The starting design was a helical minibinder of 94 residues, lying with its third helix across the strands and loops of a DUF1905 domain-containing protein. All structures here were computed, and each outcome is a change in binding that was predicted rather than measured.

The target sequence: MEFVFSGRVIEWRGPAPYYFVRVPDEESADIREVAAMATYGWGVIPVEARVGEVEFATSLFPRDGGYLLPLKAAVRKPSGLTAGDDVTVEMTVRLHGPRSG

The starting binder: PLSEEELESLYRDFAYMVEKGIGVEEFLEYLRKKYPNLPESYINMYVYAYVKVKAGYRNKGLSLKEAINYAKDYFAEDGSKEAVRFLEEVEKYV

Modelled complex:
Amino acid sequence: MEFVFSGRVIEWRGPAPYYFVRVPDEESADIREVAAMATYGWGVIPVEARVGEVEFATSLFPRDGGYLLPLKAAVRKPSGLTAGDDVTVEMTVRLHGPRSG
Amino acid sequence: PLSEEELESLYRDFAYMVEKGIGVEEFLEYLRKKYPNLPESYINMYVYAYVKVKAGYRNKGLSLKEAINYAKDYFAEDGSKEAVRFLEEVEKYV
Repeated sequence: MEFVFSGRVIEWRGPAPYYFVRVPDEESADIREVAAMATYGWGVIPVEARVGEVEFATSLFPRDGGYLLPLKAAVRKPSGLTAGDDVTVEMTVRLHGPRSG
Repeated sequence: PLSEEELESLYRDFAYMVEKGIGVEEFLEYLRKKYPNLPESYINMYVYAYVKVKAGYRNKGLSLKEAINYAKDYFAEDGSKEAVRFLEEVEKYV
């Protein structure tokens, strides 16, 4: 399952800041439909994504009936991304066994 | 925000809930119900740590101890020192 969407980088304050971009509602609904197959109902949703020129693998963060895509410093730094920036995300939900992270 | 006794309970519950396959949203509701005055910033950190430990344990097939160390490495790379300290404590109950 491949998705292309745009969003704004958001910051969550914590003991350290965490950065995300929200998966839009329609894409989130599609992902929810396949979540059982992607996770076998046990794990979190593994994705491969590209932001700018950076390709990375991670797991989606479920929140408020939708999903957030975490953006680590290693993903943000090459493009100079900070909270409030708009990004285009290319994302693939992995449809295979529990060996993905 | 949490007493030493509450933190110890949280460390134990965290490890237990990952091992039993409790979902991320259910863990979030557990935190909100059991610790209603916990600041949202700490809830976010605990839930994020839960997501990463589950990714290691269930998605990568690591042992629970290995999954905790996988999550510690993830947060250390991102400079999240408090998440690393939290997971060091959780590790003691695995």

In the middle of that helix, binder Tyr48 rested against target Tyr18, Phe20 and Phe61. Toward one end, binder Met45 covered target Pro15 and binder Glu40 paired with target Arg63, while the other end reached target Trp42 and Val44. The fourth helix met target Lys72 and Ala73. This was the first working design.

The first variant changed serine 41 to leucine and tyrosine 48 to phenylalanine. The serine had touched target Gly14, and the tyrosine the aromatic cluster. Predicted affinity was lower. Both replacements kept those contacts, with Leu41 also reaching target Pro15 and Phe48 target Pro70, so the packing did not explain the decline.

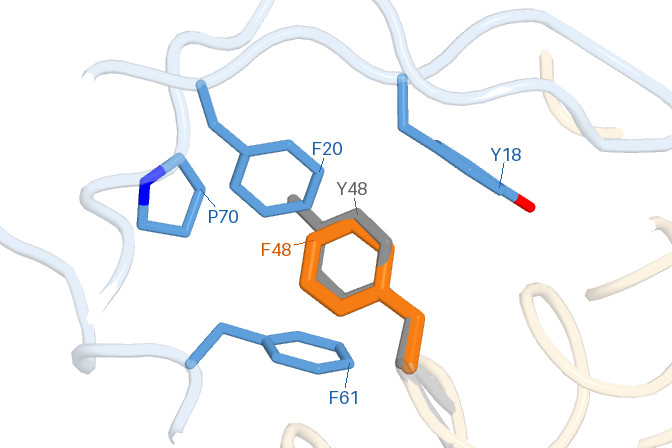
Tyrosine 48 to phenylalanine, with the old side chain in gray, the new in orange, and target Tyr18, Phe20, Phe61 and Pro70 in blue. The close-ups each come from a single predicted structure, whose polar contacts are dashed; some don't hold up in repeat predictions, and the text doesn't count them.

Next came asparagine 59 to aspartate and lysine 60 to glutamate. The asparagine had leaned on target Val44, whereas the lysine had no lasting contact. This variant was expected to be a weaker binder than the start. Asp59 shifted to target Pro46 and Glu60 stayed free. Extra negative charge may have been unwelcome beside this nonpolar patch.

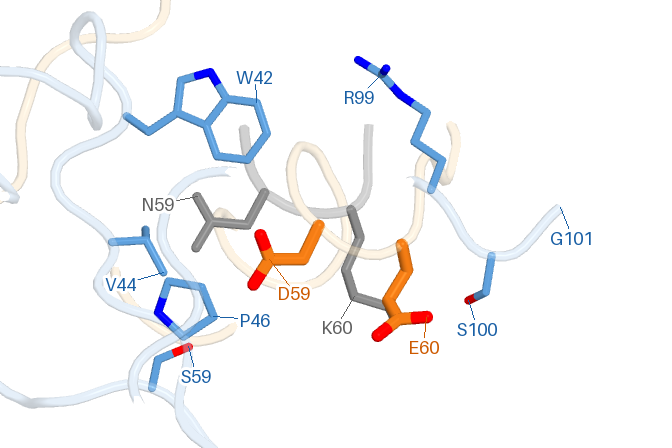
Asparagine 59 to aspartate and lysine 60 to glutamate, with target Trp42, Val44, Pro46 and Ser59.

The third variant took lysine 34 to arginine and lysine 54 to valine. Only Lys54 had engaged the target, touching its Val44 and hydrogen bonding to the backbone of its Trp42. Predicted affinity was higher, and both mutations entered the working design. Val54 lay against both target residues, and binder Val24 gained a backbone-to-backbone hydrogen bond with target Trp42. A compact nonpolar side chain probably suited this loop, although Arg34, still without a steady contact, was not tested separately.

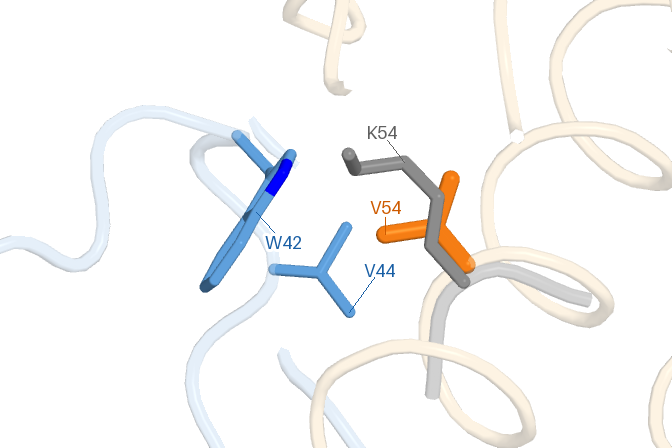
Lysine 54 to valine, beside target Trp42 and Val44.

Valine 24 to glutamate was then paired with tyrosine 48 to glutamine. Besides its new backbone bond, the valine had touched target Pro62, and the tyrosine still occupied the aromatic cluster. Predicted affinity was far lower. Glu24 lost the backbone bond, and Gln48 no longer reached target Phe20. Polar replacements plausibly fitted these nonpolar surfaces poorly, though either could have dominated the loss.

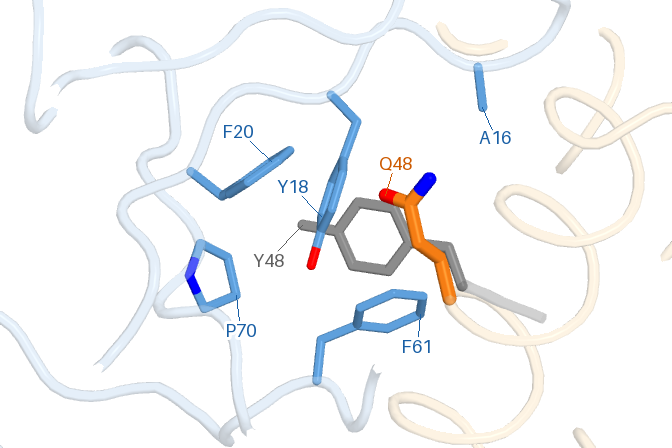
Tyrosine 48 to glutamine, with target Tyr18, Phe20, Phe61 and Pro70.

A single mutation followed, valine 51 to alanine, at a position touching target Val44 and Phe61. The result was expected to be a stronger binder and became the working design. Ala51 kept only Phe61, which binder Val47 released. Meanwhile binder Met45 reached target Tyr18, binder Tyr48 reached target Pro70, and the backbone of binder Tyr74 hydrogen bonded to target Lys72. Removing bulk apparently let the surrounding interface settle more closely.

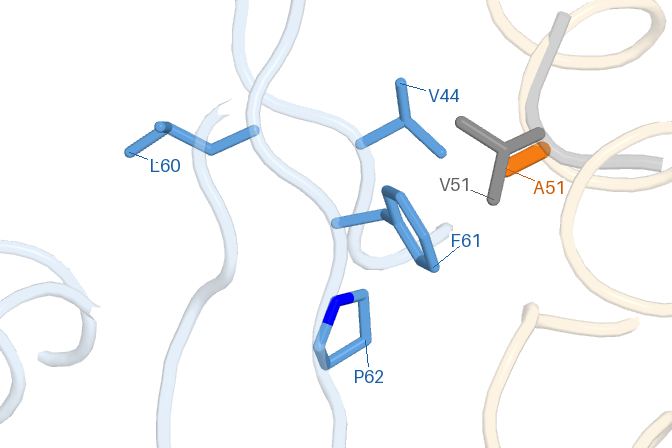
Valine 51 to alanine, near target Val44, Leu60, Phe61 and Pro62.

The sixth variant carried proline 1 to methionine and tyrosine 74 to tryptophan. The proline had no regular partner, while the tyrosine lay along target Lys72. Predicted affinity was essentially unchanged, and neither mutation was kept. Trp74 preserved the packing and backbone hydrogen bond, suggesting that either ring could serve, and Met1 remained unengaged.

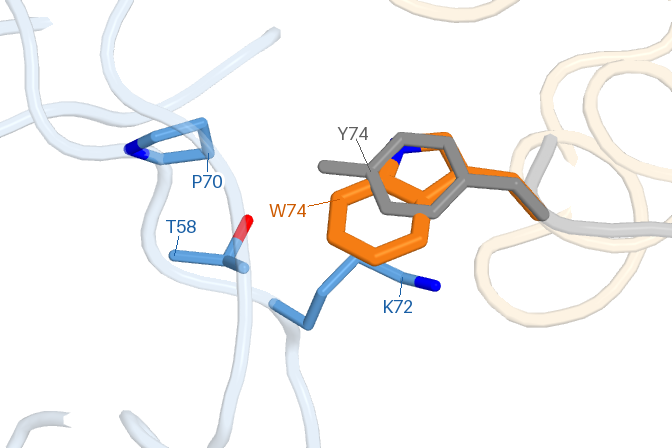
Tyrosine 74 to tryptophan, with target Thr58, Pro70 and Lys72.

Arginine 32 to leucine and glutamate 40 to phenylalanine altered the surroundings of target Arg63. The binder's arginine had put a like charge near it, and the glutamate had formed a salt bridge with it. This variant was expected to be a much weaker binder. It could not be placed reliably on the target, so its contacts were uncertain. Losing the salt bridge may have outweighed any relief from repulsion.

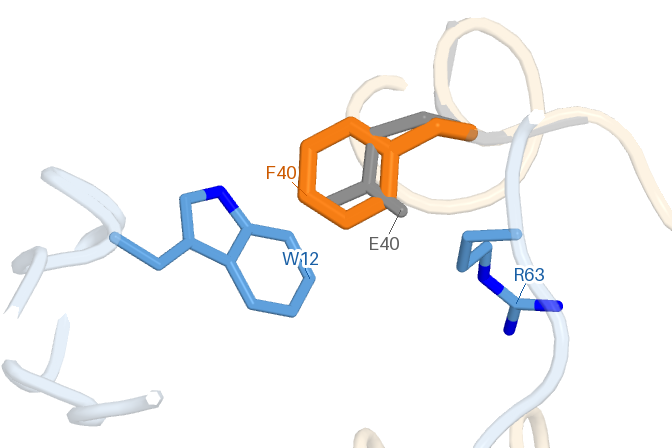
Glutamate 40 to phenylalanine, with the old binder laid onto the new pose, near target Trp12 and Arg63.

Tyrosine 57 to lysine changed a third-helix residue that had no persistent contact with the target. Predicted affinity was lower. Lys57 reached target Trp42, but the backbone of binder Tyr74 lost its hydrogen bond to target Lys72. The new contact may have come at the price of a poorer fit elsewhere.

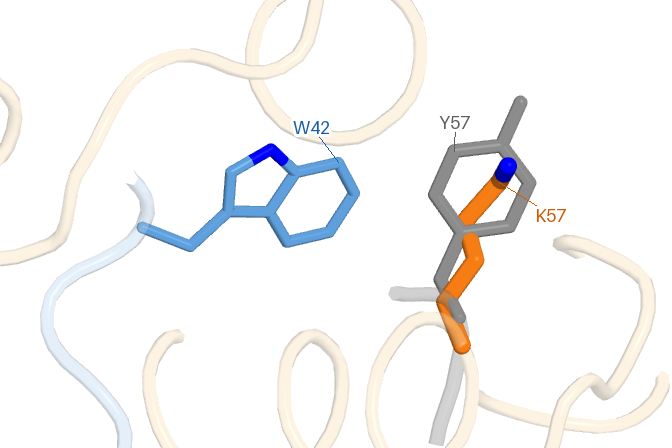
Tyrosine 57 to lysine, beside target Trp42.

The ninth variant combined valine 24 to threonine with phenylalanine 75 to isoleucine. The valine had engaged target Trp42 and Pro62, and the phenylalanine target Tyr18. Predicted affinity was much lower. Thr24 only grazed target Val44 and Pro62 and lacked the backbone bond, while Ile75 made no steady contact. Binder Met45 also left target Tyr18, so uncovering that ring may have contributed.

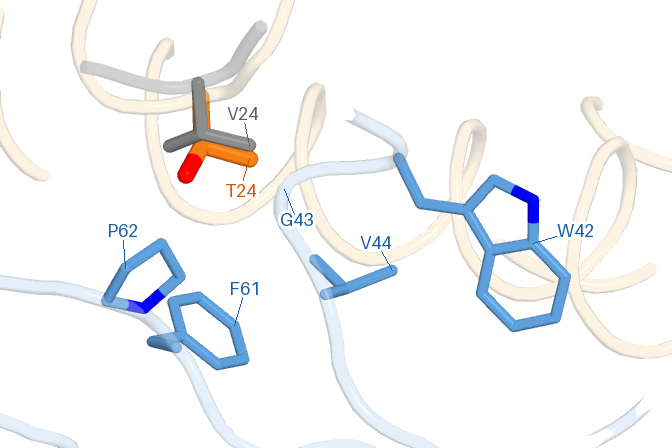
Valine 24 to threonine, with target Trp42, Val44, Phe61 and Pro62.

Alanine 49 to valine then accompanied tyrosine 74 to tryptophan. The alanine had no stable target contact, and the tyrosine still lay along target Lys72. This pair was expected to give a stronger binder, and both were carried forward. Trp74 kept the tyrosine's interactions and Val49 stayed off the target, so their contacts offered no explanation. Since the tryptophan had brought no gain in its earlier pairing, Val49 may have helped through the binder's internal packing, alone or with the larger ring.

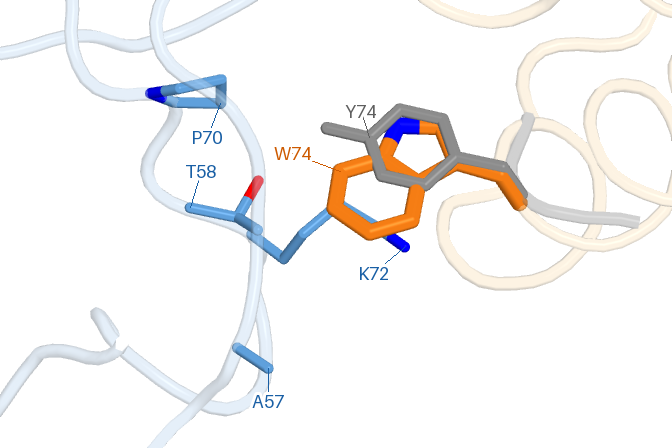
Tyrosine 74 to tryptophan, near target Ala57, Thr58, Pro70 and Lys72.

The next variant changed serine 41 to lysine and methionine 45 to glycine. The serine had sat against target Gly14, and the methionine had spanned target Pro15 and Tyr18. Predicted affinity was far below that of the new working design, and no dependable binding arrangement emerged. Glycine removes side-chain packing and tends to loosen helices, a plausible cause that could not be separated from the lysine's effect.

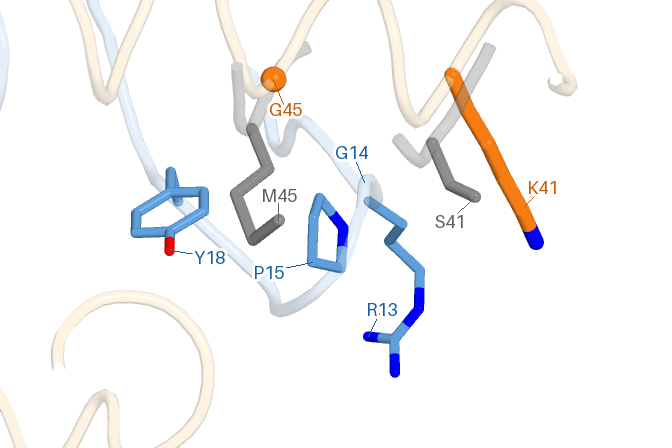
Serine 41 to lysine and methionine 45 to glycine, with target Arg13, Gly14, Pro15 and Tyr18.

Glutamate 40 to aspartate came with tyrosine 42 to glutamine. These residues had paired with target Arg63 and rested on target Pro15, respectively. The variant was expected to be a weaker binder. Asp40 lost the salt bridge and only brushed target Arg13, Gln42 scarcely met Pro15, and binder Ser80 lost a hydrogen bond to target Tyr18. Aspartate probably lacked the necessary reach, and glutamine the broad face of a ring.

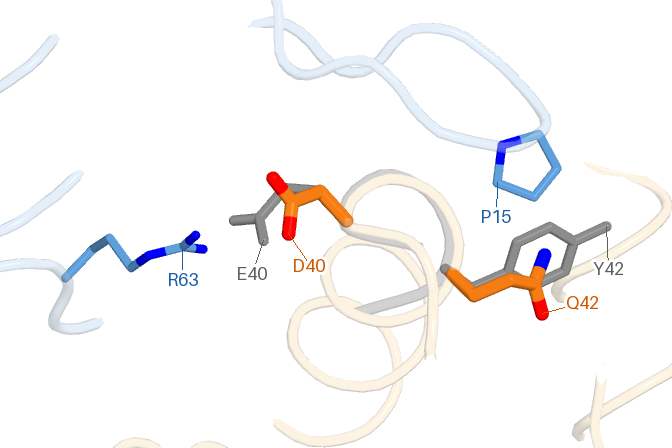
Glutamate 40 to aspartate and tyrosine 42 to glutamine, beside target Pro15 and Arg63.

Another variant took methionine 45 to glutamate and alanine 55 to valine. The methionine had covered target Pro15 and Tyr18, while the alanine lightly touched target Val44 and Ser59. Predicted affinity was far lower, and the binder's position was too uncertain to read contacts from. A charge against nonpolar rings, crowding around Val55, or both could have been responsible.

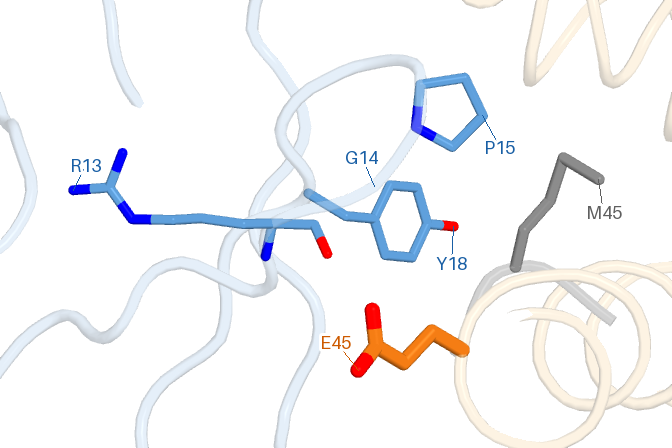
Methionine 45 to glutamate, with target Arg13, Gly14, Pro15 and Tyr18.

Serine 41 to glutamate and methionine 45 to alanine revisited the residues facing target Gly14, Pro15 and Tyr18. The product was expected to be a much weaker binder. Glu41 added a contact with target Arg13, but Ala45 kept only Pro15, and the fourth helix lost some of its hold on target Lys72 and Ala73. The large losses with every Met45 replacement suggested that a long nonpolar side chain mattered there, although it was never changed alone.

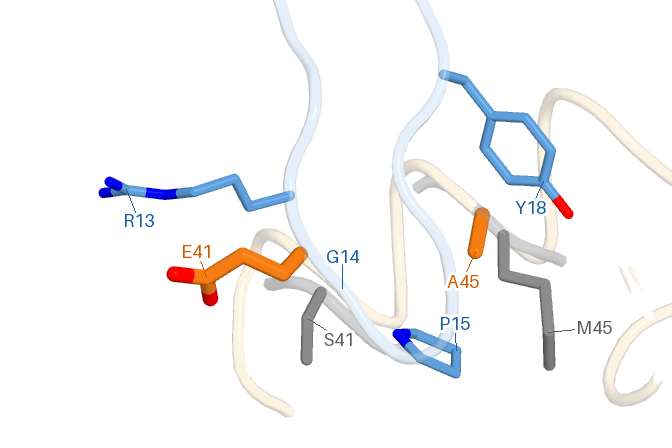
Serine 41 to glutamate and methionine 45 to alanine, near target Arg13, Gly14, Pro15 and Tyr18.

Asparagine 44 to glutamate was tried with tyrosine 48 to glutamate. On the target, the asparagine had touched Trp12 and hydrogen bonded to Arg63 and the Arg13 backbone, while the tyrosine had covered the aromatic cluster and Pro70. Predicted affinity was much lower. Glu44 formed a salt bridge with target Arg63 but lost the backbone bond, and Glu48 retained only target Tyr18. The new charge pair presumably could not repay the lost packing.

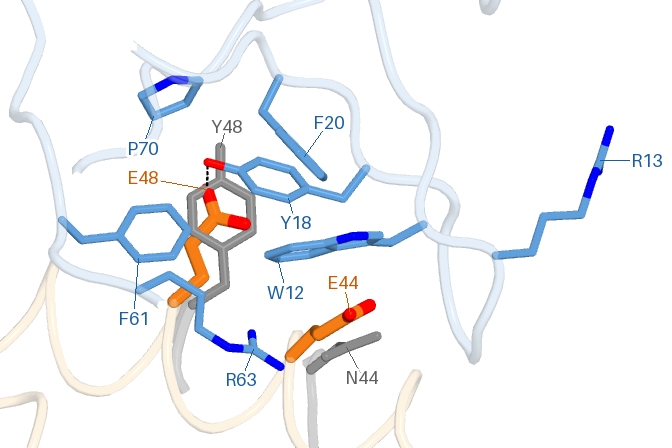
Tyrosine 48 to glutamate and asparagine 44 to glutamate, with target Trp12, Arg13, Tyr18, Phe20, Phe61 and Arg63.

Lysine 52 to glutamate was combined with aspartate 78 to asparagine. The lysine had skimmed target Thr58 and Ser59. The aspartate had lain against target Lys72 and Ala73, hydrogen bonding to the latter's backbone. This variant was expected to be a far weaker binder. Glu52 just reached target Pro70, Asn78 kept only faint contacts, and binder Trp74 lost its backbone bond. A negative charge at position 78 may have secured this edge, though the charge reversal at 52 could also have mattered.

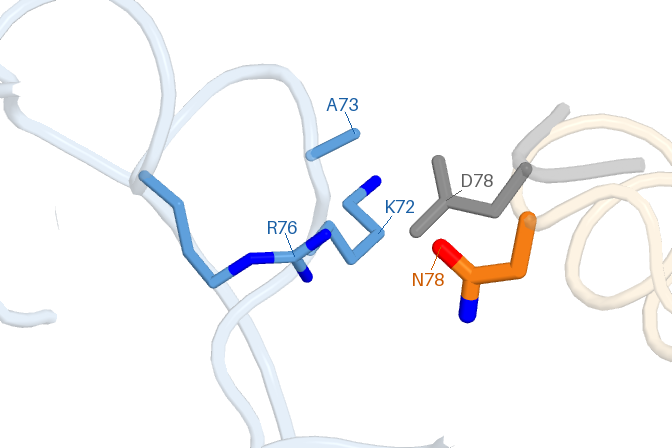
Aspartate 78 to asparagine, beside target Lys72, Ala73 and Arg76.

The best design overall was the tenth variant, carrying lysine 34 to arginine, alanine 49 to valine, valine 51 to alanine, lysine 54 to valine and tyrosine 74 to tryptophan. Its predicted affinity was far higher than the starting design's, and its interface was modelled with confidence.

Its sequence: PLSEEELESLYRDFAYMVEKGIGVEEFLEYLRKRYPNLPESYINMYVYVYAKVVAGYRNKGLSLKEAINYAKDWFAEDGSKEAVRFLEEVEKYV

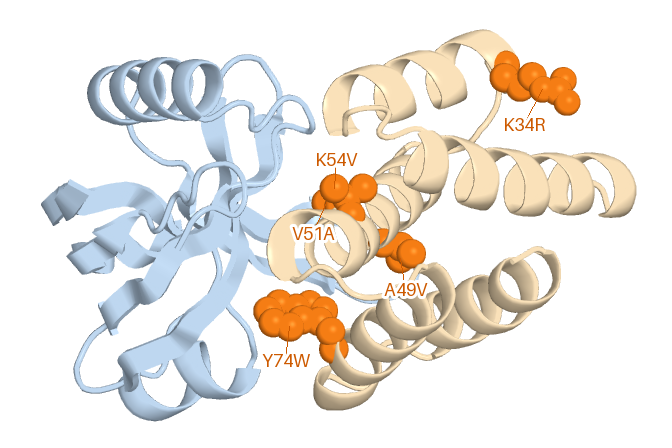
The final complex, with the target in pale blue, the binder in pale orange and the side chains that differ from the start as orange spheres.

Against this target, the predictions favored a nonpolar center on the binder: tyrosine at 48 in the aromatic cluster, methionine at 45 across target Pro15 and Tyr18, and phenylalanine at 75 beside that same tyrosine. Nearby they preferred compact side chains, with alanine at 51 against target Phe61, valines at 24 and 54 by the target's Trp42 loop, and valine at 49 off the interface. At the edges they favored glutamate at 40 and asparagine at 44 facing target Arg63, and an aromatic ring at 74 and aspartate at 78 by target Lys72.

Variants that shortened the central side chains or made them polar, or that shortened or neutralized those edge acids, had lower predicted affinity even when they gained other contacts. Most of these preferences were inferred from paired mutations, and alanine at 51 was the only predicted gain traced to a single change.